Mutating a minibinder against a Micromonospora DUF4262 domain-containing protein

Target sequence: MSTLEHIFIHTQDSLGRVADRIASTVGMKTSVGPENAIYLSRPAQCDPSREVGGEVALNYLAYPSDVPEEQSLLNAYEIMWDFGYTGRNRDIQLTEARKVFEQLSAARLWPATLVGGLDSLVAAWDPNLGLTWFPPGTSPDAVDRPSWQGYLAHLKA

Starting binder, 66 residues: MTLEEAYEIAKEKYKDAPPSFKKAIERLAFSMRYFIEKGFLTEEEAVEQFLELVEIVGRKFNYFDN

Modelled complex:
């Protein structure tokens, strides 16, 4: 169970290069933590006294499965950016994350998805299909494969 | 439960795991501490997420290291 938003990115670029491109694209500061952890943050647009951002890391959900019922769209993305808001408001957090996702998509950097709480597929972008905002309650898991199958197919193409 | 207590529990549970998995647990603990300190998560949320992530990473390492 997650109370963060997550942006998954499909790329062979290193974590450092991904973080630098995100930082320059959406106007965030990069900092480094223990074991070369990479953090991004900036003041929230809705309230400059609060912050948005989080960690860019390898996607821990990227594992193989031979069972169709276990397949998730998220398994196909190499990088996961955890995204939070220090104001402790889930609606504002998602709104900030959507704006960031639009900026990344407009810059056409990498095929990517925006997922709320690891269980709600909010958006996907890729250069062939463009940006889709999914209906509320769309799952990134096998139950809603028809909704997202096109994005997975283009990653493999 | 505190994040440090959850981390110690995970270290003991997986003390015989490969070095790469033990490092992943430590890395996850650092990530959760960052989220707590920045105010993105409460300690309760971070502990719950840490324990869930340890199980996810453990499953991944079993699939790939076996």
């Amino acid at each position: 169970m997650s109370t963060l938003e997550h942006i998954f990115i499909h790329t062979q670029d290193s974590l450092g290069r991904v973080a630098d491109r995100i930082a320059s694209t959406v106007g965030m500061k990069t900092s480094v933590g223990p074991e070369n952890a990479i953090y991004l943050s900036r003041p929230a647009q809705c309230d400059p006294s609060r912050e948005v951002g989080g960690e860019v890391a390898l996607n821990y959900l990227a594992y193989p499965s031979d069972v169709p019922e276990e397949q998730s769209l998220l398994n196909a993305y190499e990088i996961m950016w955890d995204f939070g808001y220090t104001g402790r408001n889930r609606d504002i957090q998602l709104t900030e994350a959507r704006k960031v996702f639009e900026q990344l998509s407009a810059a056409r950097l990498w095929p990517a998805t925006l997922v709320g709480g690891l269980d709600s597929l909010v958006a996907a972008w890729d250069p062939n299909l463009g940006l889709t905002w999914f209906p509320p309650g769309t799952s990134p898991d096998a139950v809603d494969r028809p909704s997202w199958q096109g994005y997975l197919a283009h990653l493999k193409a | 439960m505190t994040l440090e207590e959850a981390y110690e529990i995970a270290k003991e549970k997986y003390k015989d795991a490969p070095p790469s998995f033990k490092k992943a647990i430590e890395r996850l603990a650092f990530s959760m501490r960052y989220f707590i300190e920045k105010g993105f998560l409460t300690e309760e949320e971070a502990v719950e997420q840490f324990l869930e992530l340890v199980e996810i990473v453990g499953r991944k390492f079993n699939y790939f290291d076996n």

The site combines strands, which carry target Y39, E51 to E55 and D82, with loops at the target's N-terminus and around its E35, Y60 and R88. The binder meets this surface with helix 2, helix 3 and the loop between them. All structures and outcomes here come from computation, not experiment.

Each design is made from the best so far, called the reference, which is initially the starting binder. Residues belong to the binder unless marked as the target's.

1. S31H changes a helix 2 serine that hydrogen-bonds to target E55, and G39F changes a loop glycine that grazes target Y85, T86 and R88. This design is predicted to perform far worse than the reference and is dropped. No reliable binding pose emerges. Either position may lack room for a ring, but their effects cannot be separated.

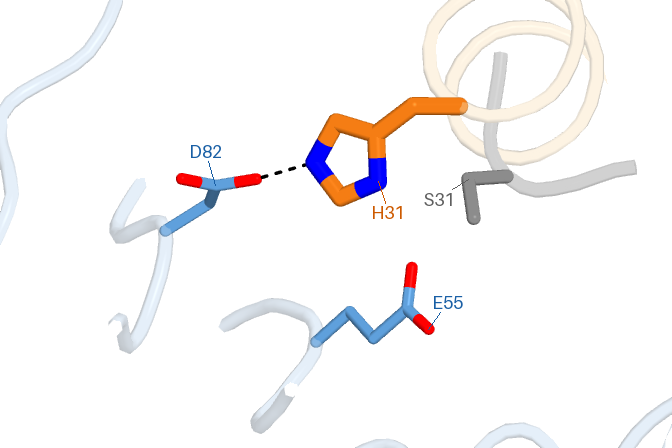
S31H beside target E55 and D82, with the old side chain gray, the new one orange and target residues blue. In every panel, a dashed line is a polar contact in that particular model; the text follows the consensus of the predictions, so the two can differ.

2. F64L replaces a ring in the C-terminal loop that rests against target Y63. The modelled grip neither tightens nor loosens, and the reference stays. L64 has no lasting target contact, suggesting that the ring's packing contributes little.

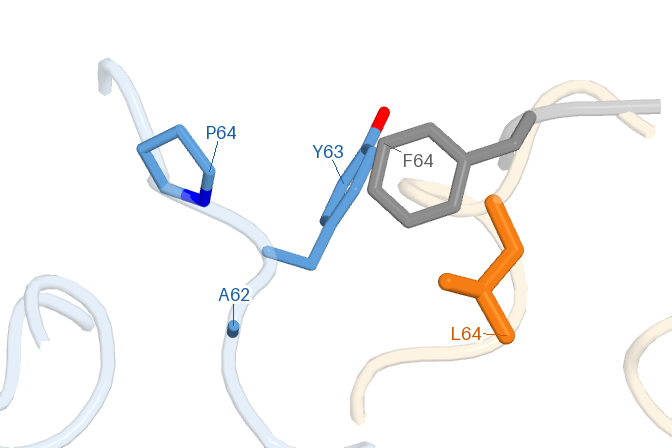
F64L with target A62, Y63 and P64.

3. E52K reverses a helix 3 charge that hydrogen-bonds to the backbone of target M1, while Y63M alters a loop residue with no steady target partner. The predicted outcome is no change in engagement, and neither is kept. K52 only brushes target M1 and M63 stays free, so that hydrogen bond seems dispensable.

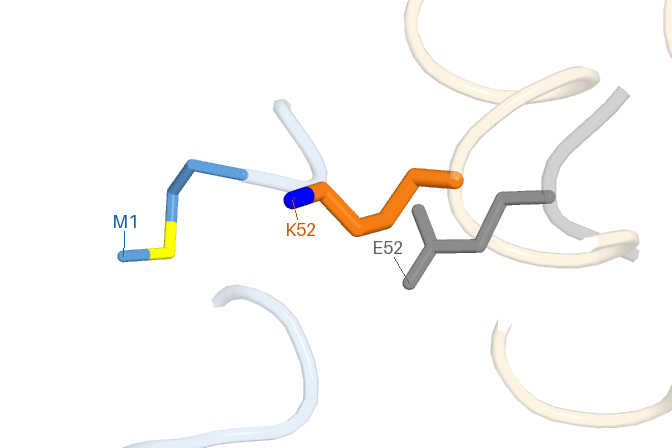
E52K with target M1.

4. A24V enlarges a helix 2 alanine that makes no stable contact with the target. The computed interaction is reinforced, and this design becomes the reference. V24 lies against target Y60, probably because its branched, nonpolar side chain reaches a ring that a methyl group cannot. Elsewhere, K60 gains a hydrogen bond to the backbone of target L61, and F35 leaves target G54.

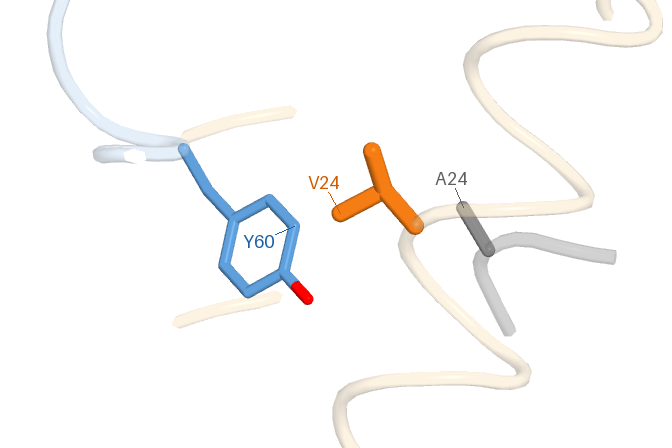
A24V with target Y60.

5. S31N replaces the serine bonded to target E55. K60E replaces the helix 3 lysine that bonds to the backbone of target L61 and leans on target Y63. Predicted performance falls far below the reference, and both are discarded. N31 only skims target Y39 and E55, while E60 keeps the packing without the backbone bond. Either lost hydrogen bond could matter, and a new one from Y63 to target D66 evidently does not compensate.

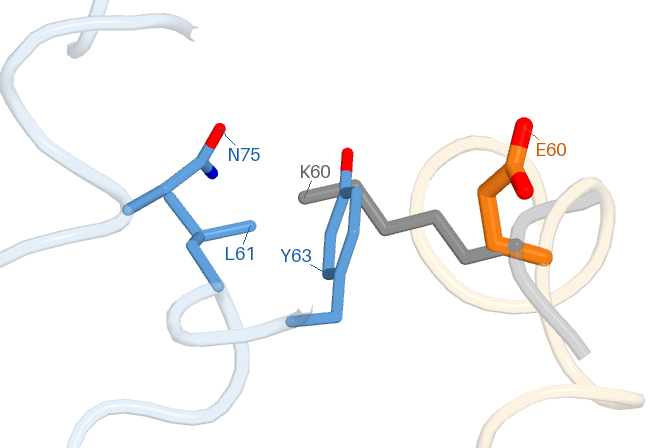
K60E with target L61, Y63 and N75.

6. L41Q puts an amide in place of a loop leucine that touches target L4. The expected grip is about the same, so L41 stays. Q41 retains that contact and hydrogen-bonds to target T3. Losses elsewhere, including the salt bridge from R27 to target E55, may offset the gain.

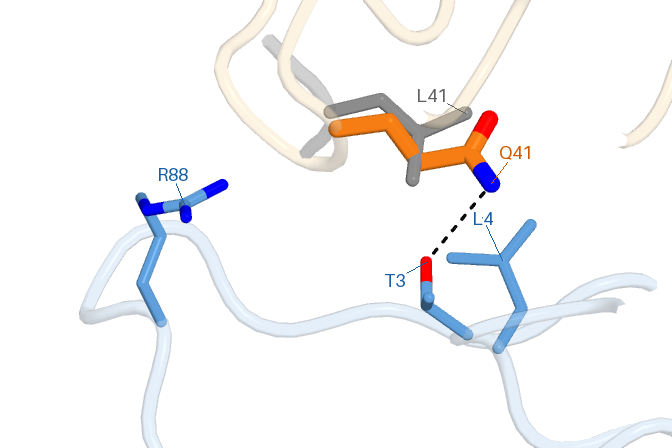
L41Q with target T3, L4 and R88.

7. L53D introduces an acid in helix 3, where leucine lightly touches target L61 and L118. The outcome is a large predicted loss of engagement, and the reference stands. D53 sits against target L118, but the binder shifts, and despite some new contacts, helix 2 loses interactions with target E35, G54 and E55. A likely cause is the cost of stripping water from a carboxylate between nonpolar side chains.

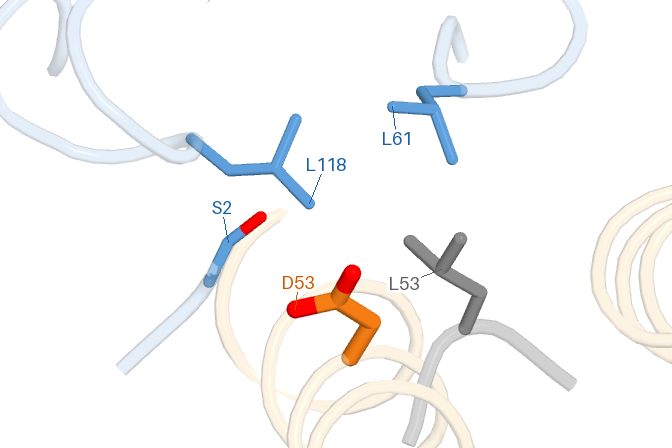
L53D with target S2, L61 and L118.

8. F35Y adds a hydroxyl to a helix 2 ring lying against target L4, E55 and D82. With it come E45D, at a salt bridge to target R88, and F64Y, beside target Y63. The modelled interaction is strengthened, and all three pass into the reference. Y35 hydrogen-bonds to target D82 and the backbone of target E55, and Y64 to the backbone of target Y60. D45 loses the bridge, while G39 and T42 take up contact with target R88. Satisfying polar groups beside an already packed ring plausibly helps, although no mutation is tested alone.

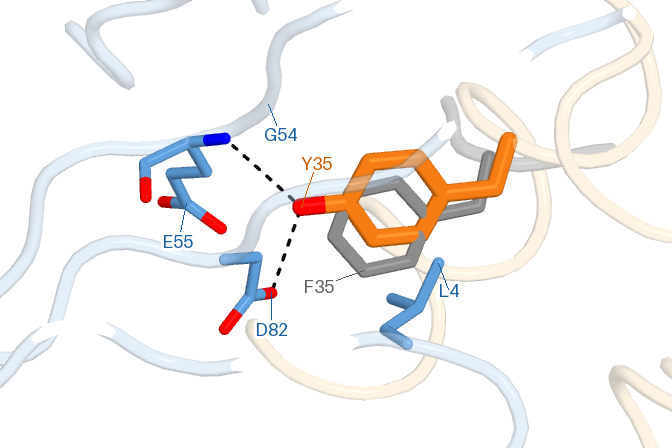
F35Y with target L4, G54, E55 and D82.

9. R27K changes a helix 2 arginine that forms a salt bridge with target E55 and touches target E35 and A37. L28I reshapes its neighbour, which contacts target Y60. This design is predicted to outperform the reference and replaces it. K27 keeps only the bridge, and I28 still meets target Y60. In helix 3, E48 now reaches target M1 and E52 reaches target L118. The binder may seat slightly differently, but the local contacts do not explain the gain.

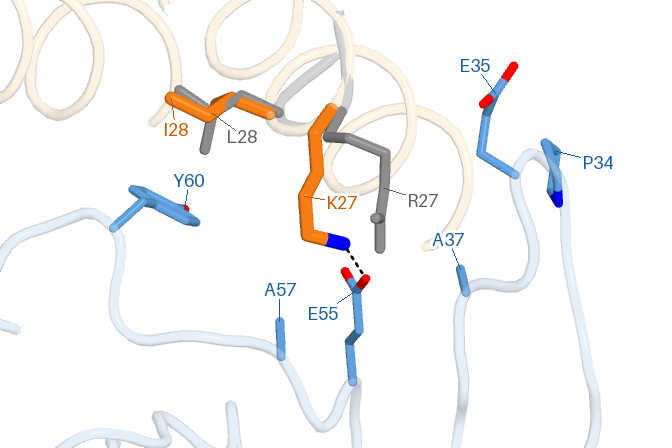
R27K and L28I with target E35, A37, E55 and Y60.

10. E55R reverses a charge on the binder's helix 3 that has no regular target partner. The computed grip is unchanged, and the mutation is not kept. R55 also finds no partner, which probably explains the indifference, though E52 loses touch with target L118.

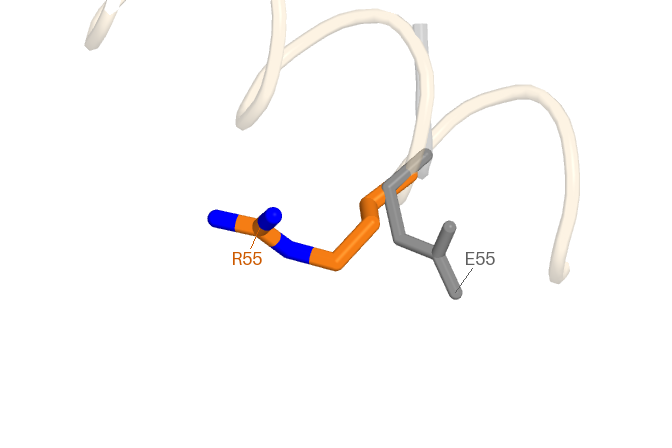
E55R, with no target residue near enough to draw.

11. V24F enlarges the valine against target Y60, and F30K replaces a helix 2 ring against target E35. The predicted result is a loss of engagement, so the reference remains. F24 still meets target Y60 and K30 adds a salt bridge to target E35, but contacts with target M1, T3 and E51 are lost elsewhere. Excess bulk at position 24 or the missing ring at 30 could be responsible. A new salt bridge does not guarantee a better design.

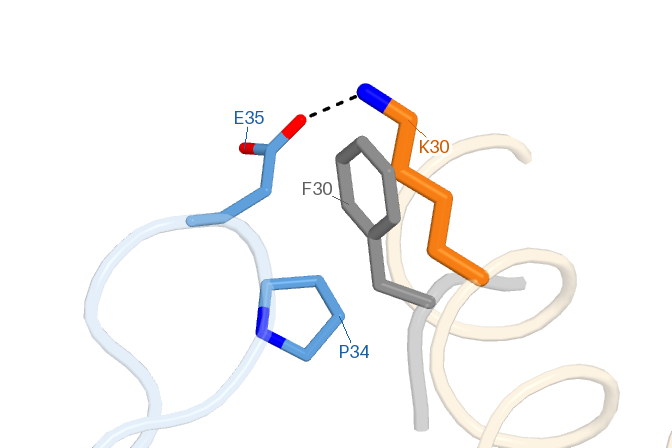
F30K with target P34 and E35.

12. F40Y adds a hydroxyl to the loop ring that covers target V52, G53, G84, Y85 and T86. The modelled interaction is undisturbed, and F40 stays. Y40 covers the same residues, suggesting that the ring is what counts. Glycines leave backbone exposed, a surface that suits flat aromatic groups.

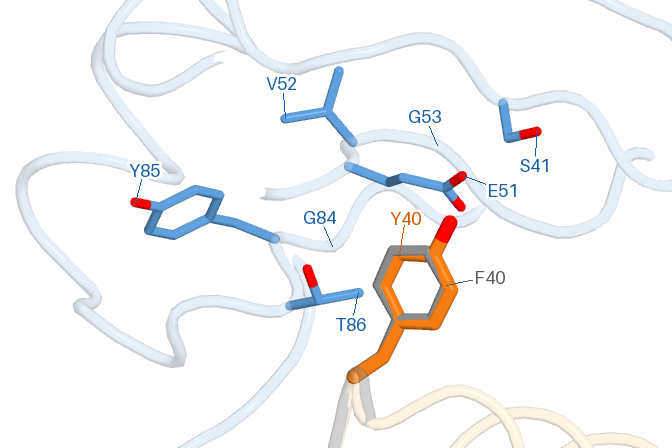
F40Y with target V52, G53, G84, Y85 and T86.

13. Q49L removes a helix 3 amide that hydrogen-bonds to target T3. In prediction it performs on a par with the reference, which is retained. L49 settles against target S2 and L4, apparently an even trade of hydrogen bonding for packing.

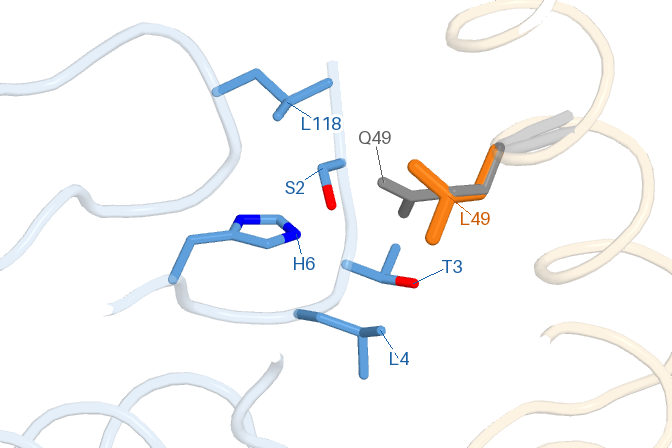
Q49L with target S2, T3 and L4.

14. K38Y replaces the helix 2 lysine that forms a salt bridge with target E51. The expected grip is neither tighter nor looser, and K38 stays. Y38 merely grazes target T86, so the bridge seems to add little, as is common for charge pairs exposed to water.

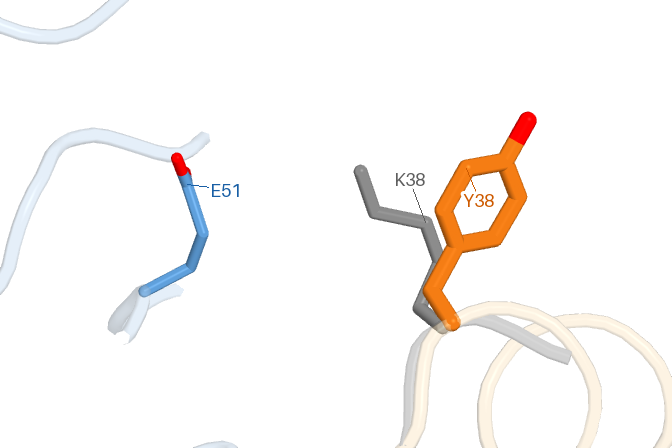
K38Y with target E51.

15. F40Y, over the patch around target G53 and G84, is paired with T42S, which trims a loop threonine resting on target R88. No change in engagement is predicted, and neither is carried forward. Y40 preserves the ring's contacts, while S42 hardly reaches target R88. The threonine methyl appears to matter little.

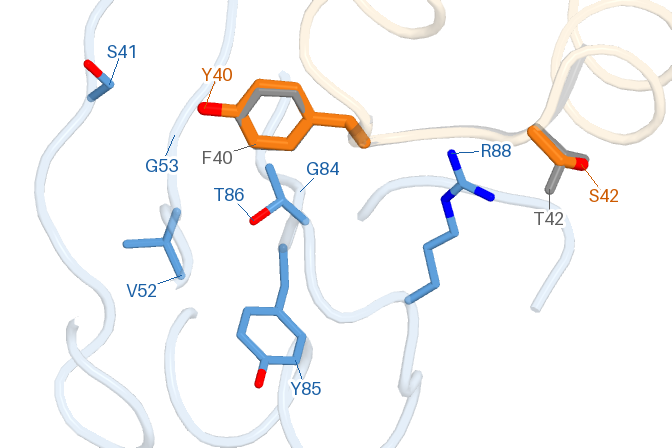
F40Y and T42S with target V52, G53, G84, Y85, T86 and R88.

16. P18V replaces a loop proline with no persistent target contact. The computed interaction is essentially unaffected, and the reference holds. V18 also stays off the target. The bridge from K38 to target E51 disappears, again at no evident cost.

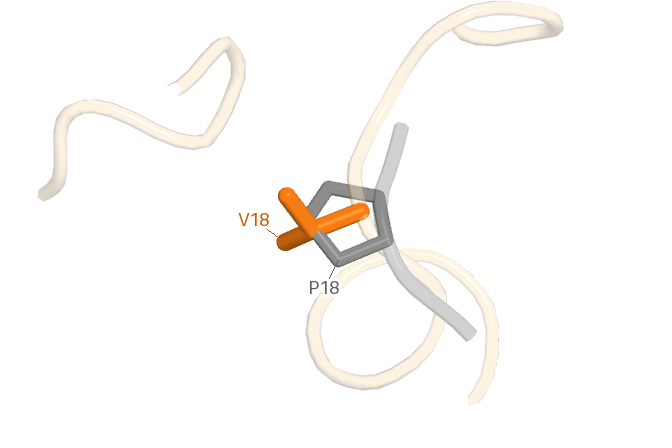
P18V, with no target residue within drawing range.

17. F40D puts an acid in place of the ring covering target V52, G53 and G84 to T86, and Q49V removes the amide bonded to target T3. This design is predicted to perform far worse than the reference and is dropped. D40 hydrogen-bonds to target Y39 and touches target T86, but lies near the negative charge of target E51. V49 meets target S2, the binder shifts, and Y35 leaves target L4. Since position 49 tolerates leucine, lost ring packing and repulsion at 40 are the likelier causes, though valine may contribute.

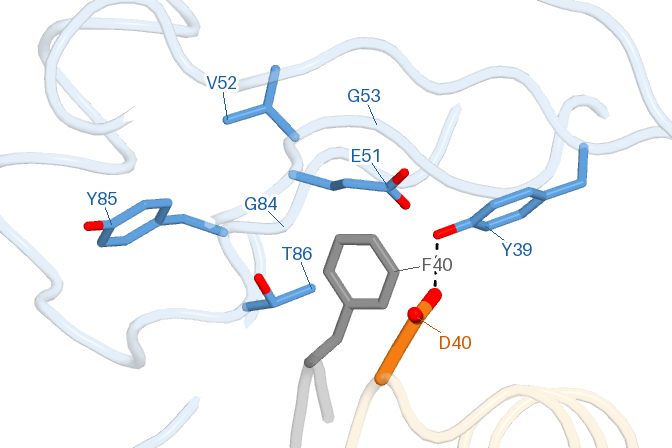
F40D with target Y39, E51, V52, G53, G84, Y85 and T86.

The best overall is design 9, which carries A24V, R27K, L28I, F35Y, E45D and F64Y. It is predicted to engage the target far better than the starting binder, with a confidently modelled interface.

Final sequence: MTLEEAYEIAKEKYKDAPPSFKKVIEKIAFSMRYYIEKGFLTEEDAVEQFLELVEIVGRKFNYYDN

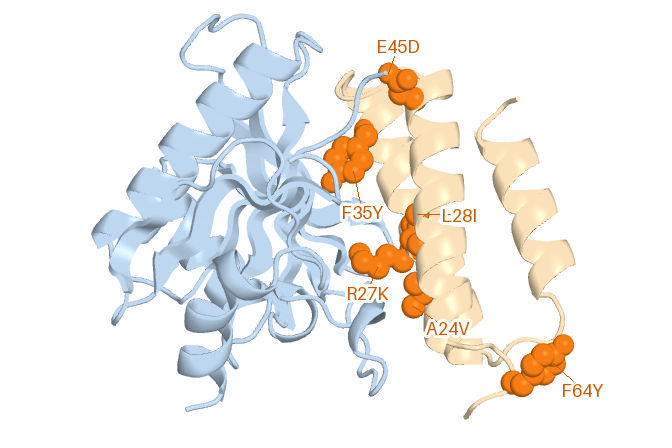
The final complex, with the target pale blue, the binder pale orange and side chains that differ from the start as orange spheres.

The predictions favor aromatic rings over the target's strands: phenylalanine or tyrosine at binder position 40, across target G53 and G84, and tyrosine at 35, bonding to target D82 and the backbone of target E55. They also favor medium-sized nonpolar residues at 24, 28 and 53, facing target Y60, L61 and L118, and a small serine at 31 with lysine at 27 to meet target E55. Among the retained mutations, only A24V shows a benefit on its own, as the others are tested in groups.

Positions 18, 38, 41, 42, 49, 52, 55, 63 and 64 each accept at least one substitution with little predicted effect. The clearest thing to avoid is an acid at 53. Paired mutations also argue against an acid at 40 and larger residues at 31 and, less certainly, against G39F, K60E and the combination of V24F with F30K.